# Designing a minibinder against a Runella DUF669 protein

The target is a DUF669 domain-containing protein from Runella.

Target sequence: MKNTIKEINREVTIRDEFGIYQKGNLSGKVYSNDKVTINLKVMDKSFFSLERSNFFDCLIDIRNSLAALNWIILCNGARKDVYPSGMGRQMNKGLMAYQLTFGQAVAASDLVDIFQECPEENIASPELQKVYFEEWFESF

Starting binder: MTEKEEMELIEKRMDELIAILSKYPESDETDETKELRKELTRLDFMLAFPGPEGKEKAEKFVNKLQ

Structure prediction before any mutation:
């Protein structure tokens, strides 16, 4: 039987289908079996991730559910230019990820909290994030 | 070499690079520490790709470690 060994809580901003900004409450859990989940509450709706090895993948689950409503979450984990490293996924469960600049290796100063708010113009789909990451990986 | 052995080699090399780079602040970067940081960066992101794509990228960089 698994037990919750750590919880995180974050306020996040959601843009709804009408372009109106809503505040949501995101809670994450780390379980004793080294898996994590996310629950998002916004307005009167709840969204749940699957159990994943890291919070970035949990956030993708949430983003896919939000996309079905034409809603987007305005956080760094949904930025076009943000991607977690292998150590980030292992050591901090993907809560911190690197913001990537073409032609440059990453440094500690490039780490961002995936749930911290970001400008709407920086948001991209998970597919575009992966494309950006792959192009960046080849650029430096 | 097996996938497990490749990942262990990557992790060992990363530990070495982290230890070296911890002695040099980013403000004091030289051409040599820039190359080490590039190497560390590539290794770290290879660990993010455990599937076929990541294995292909890891093999490319593991061959450079020798």
């Amino acid at each position: 039987m698994k037990n919750t060994i750590k919880e995180i809580n974050r306020e996040v901003t959601i843009r709804d289908e009408f372009g109106i900004y809503q505040k949501g409450n995101l809670s994450g859990k780390v379980y004793s079996n080294d898996k994590v989940t996310i629950n998002l509450k916004v307005m009167d709706k709840s969204f749940f991730s699957l159990e994943r090895s890291n919070f970035f993948d949990c956030l993708i689950d949430i983003r896919n559910s939000l996309a079905a409503l034409n809603w987007i979450i305005l956080c760094n984990g949904a930025r076009k230019d943000v991607y977690p490293s292998g150590m980030g996924r292992q050591m901090n469960k993907g809560l911190m990820a690197y913001q990537l600049t073409f032609g440059q290796a990453v440094a500690a100063s490039d780490l961002v909290d995936i749930f911290q708010e970001c400008p709407e113009e920086n948001i991209a789909s998970p597919e575009l994030q992966k494309v950006y990451f792959e192009e960046w990986f080849e650029s430096f | 070499m097996t996938e497990k052995e490749e990942m262990e080699l990557i992790e060992k090399r990363m530990d070495e690079l982290i230890a070296i780079l911890s002695k040099y602040p980013e403000s004091d970067e030289t051409d040599e520490t820039k190359e080490l940081r590039k190497e560390l960066t590539r290794l770290d992101f290879m660990l993010a790709f455990p599937g076929p794509e990541g294995k292909e990228k890891a093999e490319k960089f593991v061959n450079k470690l020798q």

All structures and binding outcomes here are computed predictions, not experimental measurements.

## Step 1: Ala48Asp

A colleague expects the binder's Ala48Asp variant to bind more poorly than the starting design. Is that so?

Prediction: No, modelled binding is stronger. In a binder loop, Ala48 rests against target Ser85 and hydrogen-bonds through its backbone to target Arg89. Aspartate instead forms a salt bridge with that arginine and a hydrogen bond to the target's Gly86 backbone, and touches target Phe133. The charge pairing plausibly helps. This variant becomes the current lead.

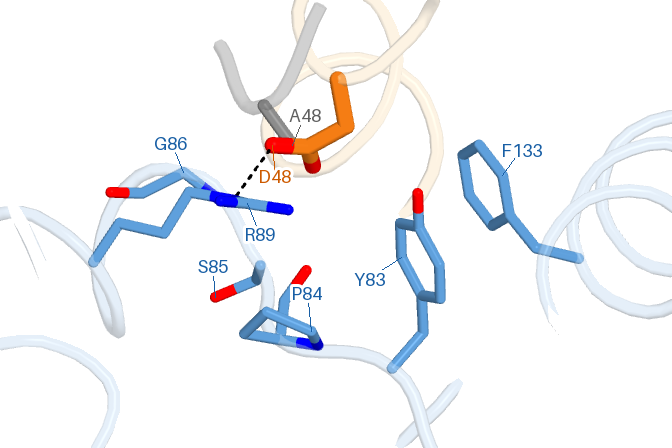
Ala48Asp, with the old side chain gray, the new one orange, and target residues including Gly86, Arg89 and Phe133 blue. Only one of the repeated predictions is pictured each time, with dashes for its possible hydrogen bonds; the description keeps to bonds found in a majority of the models.

## Step 2: Lys38Arg + Phe49Trp + Phe61Tyr

Should we expect these changes to leave binding intact, or alter it?

Prediction: They alter computed binding for the better. Binder position 38 still lies against target Phe140, and position 49 against target Phe133, Glu134 and Phe137, while position 61 makes no stable contact. The larger tryptophan ring may cover this aromatic patch better, but no single change can be credited. All three carry forward.

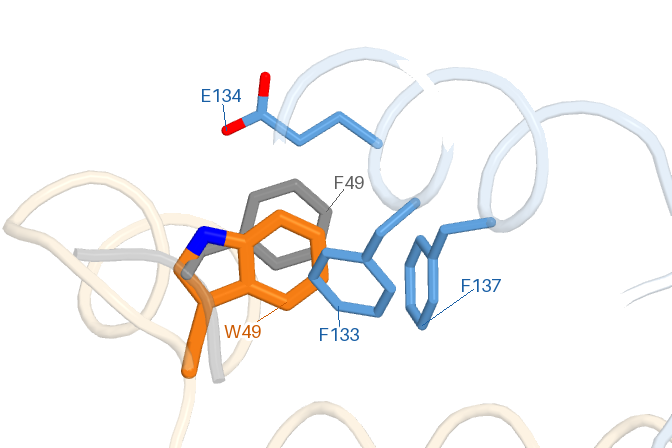
Phe49Trp beside target Phe133, Glu134 and Phe137.

## Step 3: Asn63Lys

What is the binding verdict on Asn63Lys?

Prediction: Indifferent, with no real difference expected. At this position in the binder's third helix, neither side chain makes lasting contact with the target. The current lead keeps Asn63.

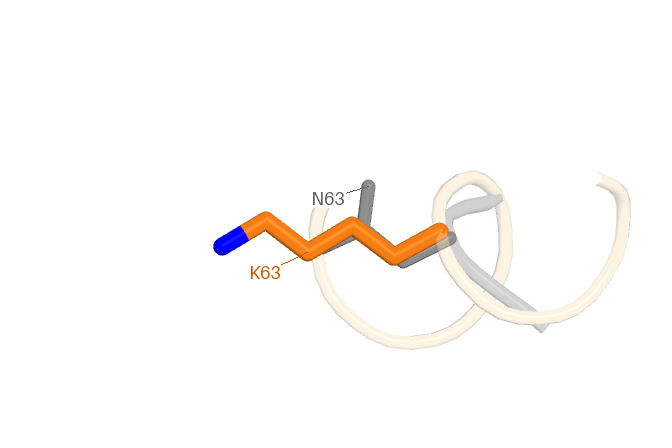
Asn63Lys, with no target residue near enough to draw.

## Step 4: Arg42Leu

Judge the Arg42Leu variant: does binding drop?

Prediction: Yes, modelled binding drops. Arg42, in the binder's second helix, lies against target Phe137 and Phe140 and hydrogen-bonds to the latter's backbone. Leucine keeps the packing, but its side chain cannot donate that bond. Binder Arg38 picks up a bond to the same backbone, apparently without making up the loss. Arg42 stays.

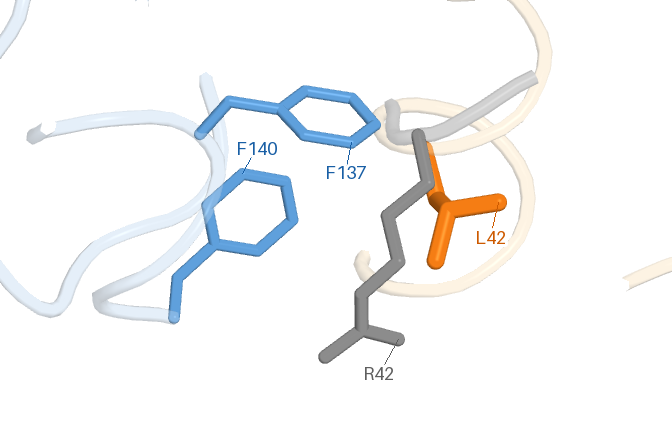
Arg42Leu beside target Phe137 and Phe140.

## Step 5: Glu26Asn + Thr41Glu + Leu47Met

Does this combination strengthen binding?

Prediction: No, predicted binding gets far weaker. Thr41, in the binder's second helix, nestles among target Ala105, Val106, Trp136 and Phe140 and hydrogen-bonds to the Val106 backbone. Glutamate keeps only the Val106 interactions. In the binder's loops, position 26 loses target Ala107, while position 47 still touches target Gly86. A charge in threonine's nonpolar niche is a likely cost, though it is not tested alone. None of the changes is kept.

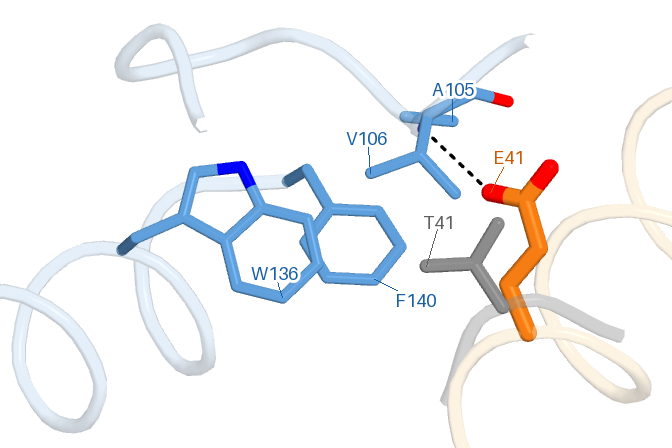
Thr41Glu among target Ala105, Val106, Trp136 and Phe140.

## Step 6: Glu11Ile + Thr41Lys + Asp44Leu

True or false: these changes would cost the binder some binding.

Prediction: True; the computed loss is large. The variant cannot be placed reliably on the target, so its contacts are unknown. In the current lead, Glu11 has no stable target contact, whereas Asp44 hydrogen-bonds to target Ser85 and the backbone of Gly86 and Met87. A leucine side chain cannot form such bonds, and lysine probably suits Thr41's niche poorly. The set is discarded.

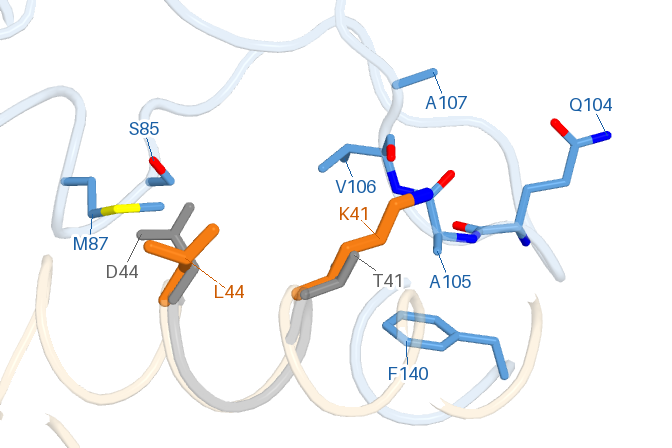
Thr41Lys + Asp44Leu overlaid on the earlier pose, near target Ser85, Met87, Val106 and Phe140.

## Step 7: Thr41Leu

A colleague expects Thr41Leu to bind more poorly than the current lead. Do you agree?

Prediction: Yes, binding is modelled as weaker. Leucine still touches target Ala105 and Val106, but loses target Trp136, Phe140 and the hydrogen bond to the Val106 backbone. New polar contacts elsewhere do not compensate. Being nonpolar seems insufficient in a niche suited to threonine's small size and hydroxyl. Thr41 stays.

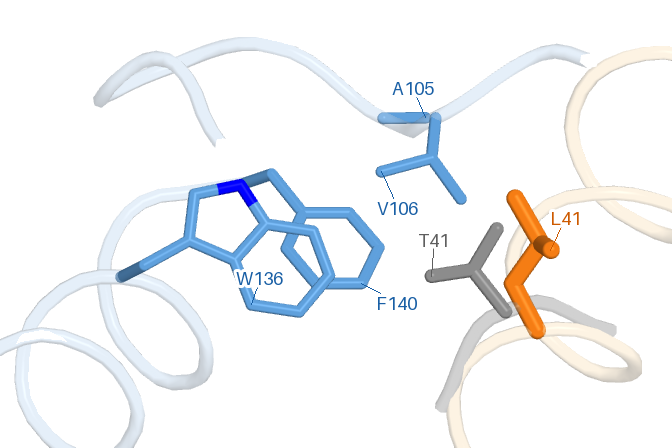
Thr41Leu among target Ala105, Val106, Trp136 and Phe140.

## Step 8: Phe45Ser

Should we expect Phe45Ser to preserve binding, or shift it?

Prediction: It shifts predicted binding sharply for the worse. From the binder's second helix, Phe45 reaches into a pocket formed by target Pro84, Ser85, Tyr98, Val106, Phe133, Trp136 and Phe137. Serine reaches only Phe133 and Phe137, probably leaving much of this hydrophobic space empty. Neighboring binder Asp44 also loses its backbone-to-backbone bond with target Gly86. Phe45 stays.

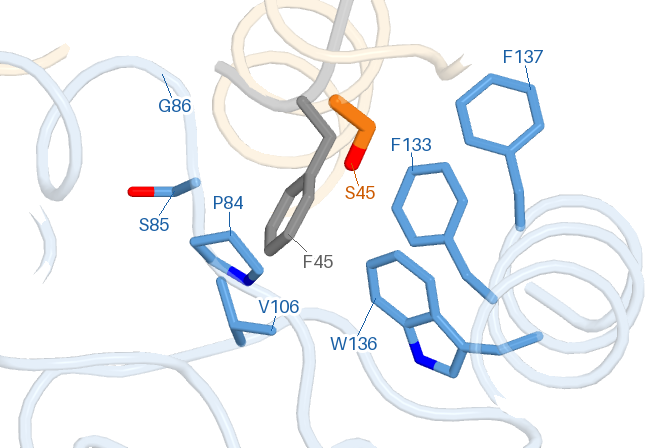
Phe45Ser with target residues including Pro84, Val106, Phe133, Trp136 and Phe137.

## Step 9: Arg42Ala + Leu47Lys + Trp49Phe

What is the binding verdict on this combination?

Prediction: Unfavorable, with much weaker binding expected. No dependable bound structure emerges to explain why. Alanine removes the arginine that mattered in step 4, lysine puts a charge where leucine met target Gly86, and phenylalanine reverses part of step 2. Their effects cannot be separated, and the current lead stands.

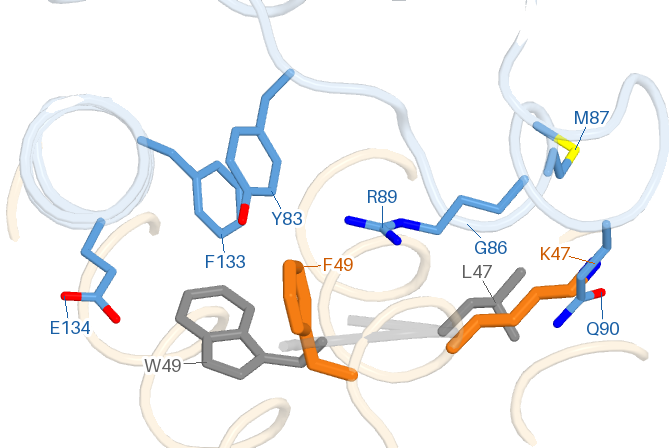
Leu47Lys + Trp49Phe overlaid on the earlier pose, near target Gly86, Arg89, Gln90 and Phe133.

## Step 10: Ile18Asn + Asp44Asn + Leu47Arg

Judge this variant: does binding fall?

Prediction: Yes, computed binding falls. Binder Asn44 keeps the bond to target Ser85 and the backbone-to-backbone bond with Gly86, but loses its packing and the other bonds to the Gly86 and Met87 backbone. A carboxylate may suit those backbone NH groups better than an amide does. The cause is uncertain, since binder position 18 also loses a faint contact with target Met87, and position 47 trades target Gly86 for a hydrogen bond to Gln90. Nothing carries forward.

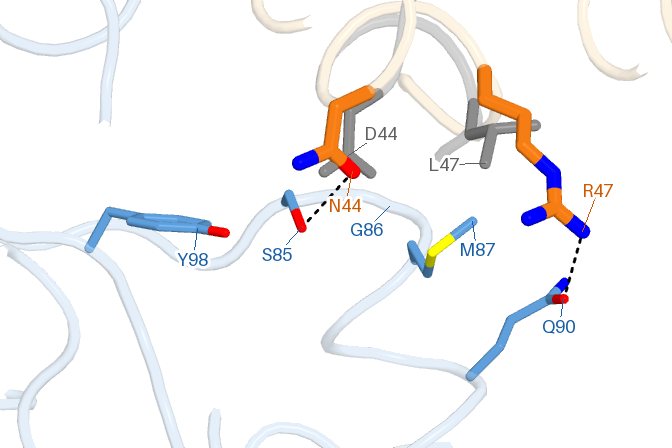
Asp44Asn + Leu47Arg near target Ser85, Gly86, Met87 and Gln90.

## Step 11: Met14Pro + Asp44Lys + Phe45Val

Do these changes strengthen binding?

Prediction: No, modelled binding is far weaker. The bound arrangement is too uncertain to read contacts from. Proline may distort the binder's first helix, where Met14 leans on target Met87. Lysine reverses Asp44's charge, and valine is probably too small for Phe45's pocket. Any of these could contribute, and all are dropped.

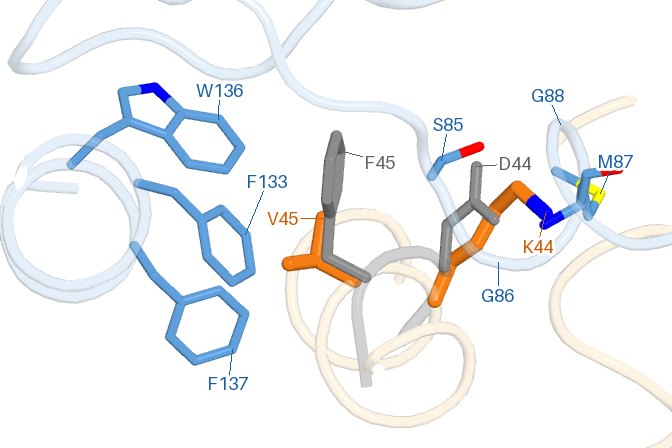
Asp44Lys + Phe45Val overlaid on the earlier pose, near target Ser85, Met87, Phe133 and Trp136.

## Step 12: Thr41Phe

True or false: Thr41Phe would cost the binder some binding.

Prediction: True; a large loss is predicted. The ring touches only target Val106 and makes no hydrogen bond, while binder Pro50 loses its packing against target Tyr83, Lys130 and Phe133. Together with step 7, this suggests that bulk at position 41 disturbs how the binder sits. Thr41 stays.

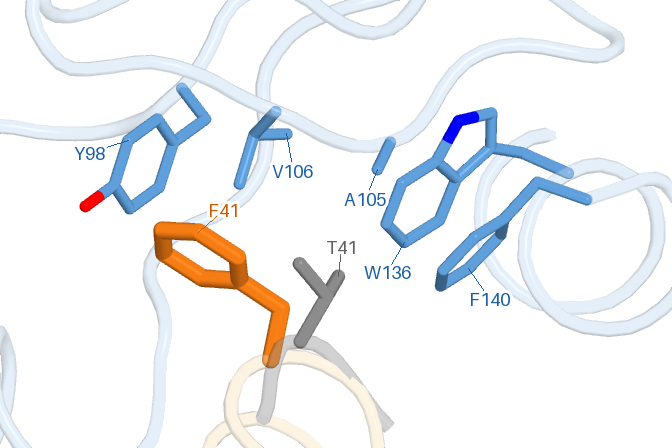
Thr41Phe among target Tyr98, Ala105, Val106, Trp136 and Phe140.

## Step 13: Met46Ile

A colleague expects Met46Ile to bind more poorly than the current lead. Is that so?

Prediction: No, computed binding is stronger. At the end of the binder's second helix, both side chains rest on target Phe137. Binder Leu47 gains contact with target Gln90, while binder Trp49 and Pro50 lose their packing against target Glu134 and Lys130, respectively. These shifts do not clearly explain the gain, though compact, branched isoleucine may fit more snugly. This variant becomes the current lead.

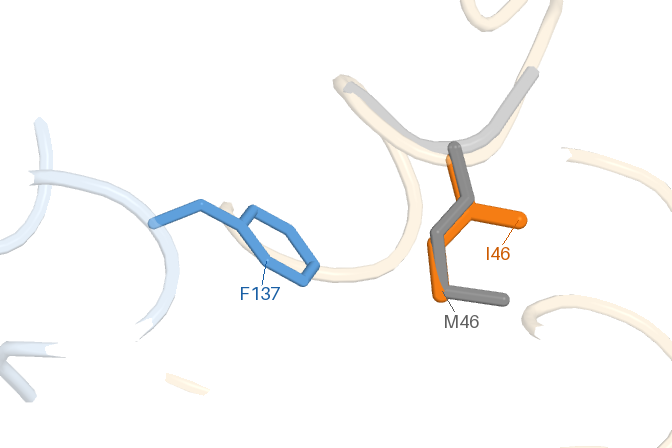
Met46Ile beside target Phe137.

## Step 14: Ile46Gly

Should we expect Ile46Gly to leave binding intact, or alter it?

Prediction: It alters modelled binding greatly, for the worse. Glycine only grazes target Phe137, and binder Leu47 loses target Gly86 and Gln90. Removing the side chain probably costs packing and loosens the helix, outweighing new bonds from binder Glu26 to target Ser109. Ile46 stays.

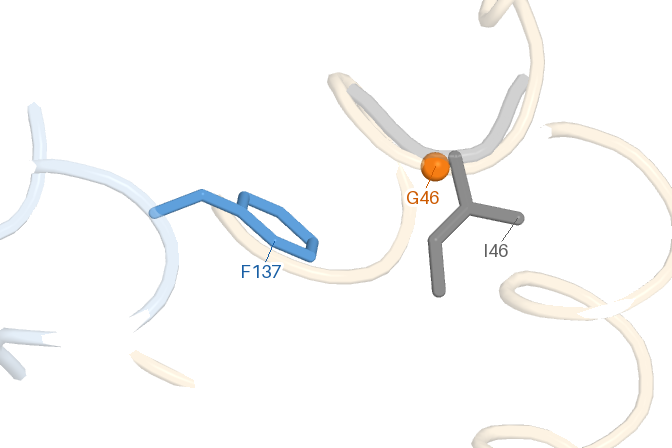
Ile46Gly beside target Phe137.

## Step 15: Ile46Tyr

What is the binding verdict on Ile46Tyr?

Prediction: Unfavorable, with far weaker binding expected. Tyrosine still meets target Phe137, and the only contact lost is between binder Leu47 and target Gln90. That hardly explains so large a drop, though the bulky ring may fit awkwardly. Ile46 stays.

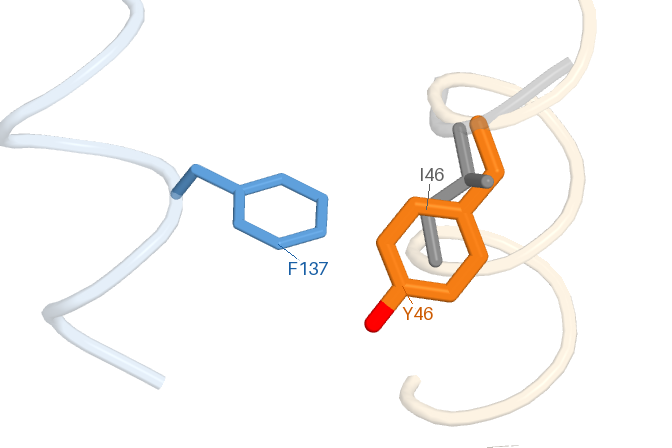
Ile46Tyr beside target Phe137.

## Step 16: Asp44Gln + Phe45Tyr + Pro50Lys

Judge this variant: does binding drop?

Prediction: Yes, predicted binding drops steeply. With no trustworthy placement on the target, the reasons are conjectural. Glutamine lengthens and neutralizes binder Asp44, tyrosine brings a hydroxyl to a largely nonpolar pocket, and lysine replaces a loop proline resting on target Tyr83 and Phe133. The current lead stands.

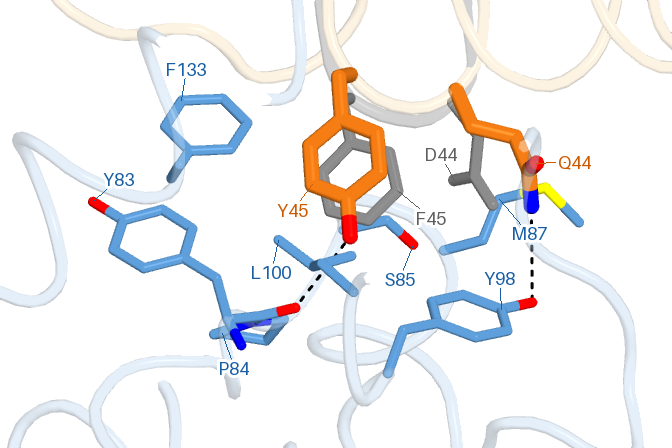
Asp44Gln + Phe45Tyr near target Pro84, Ser85, Met87, Tyr98 and Phe133.

## What this target wants from a binder

The best design comes from step 13. It carries Lys38Arg + Met46Ile + Ala48Asp + Phe49Trp + Phe61Tyr and is predicted to bind far better than the start.

Final binder: MTEKEEMELIEKRMDELIAILSKYPESDETDETKELRRELTRLDFILDWPGPEGKEKAEKYVNKLQ

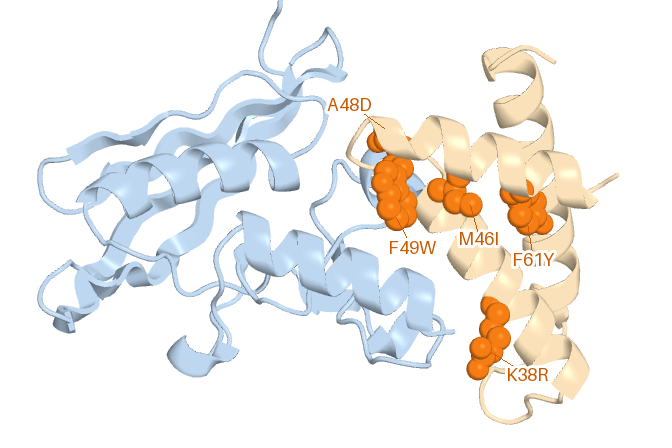
The final complex, with the target pale blue, the binder pale orange, and side chains that differ from the start as orange spheres.

The predictions favor an interface built on the binder's second helix. Phe45 fills the target's aromatic pocket, small Thr41 bonds to the target's Val106 backbone, Asp44 engages target Ser85 through Met87, and Arg42 both packs against and hydrogen-bonds to target Phe140. At binder position 46 they favor a medium aliphatic side chain, isoleucine over methionine.

In the following loop, they favor aspartate at position 48 near target Arg89, although the final model shows a backbone hydrogen bond there rather than the earlier salt bridge. Binder Trp49 and Pro50 cover more aromatic surface, but neither is tested alone.

The predictions argue against enlarging binder Thr41, shrinking Phe45, removing Arg42's polar head, or placing glycine or tyrosine at position 46. Every variant lacking Asp44 also fares worse, though always with other changes alongside.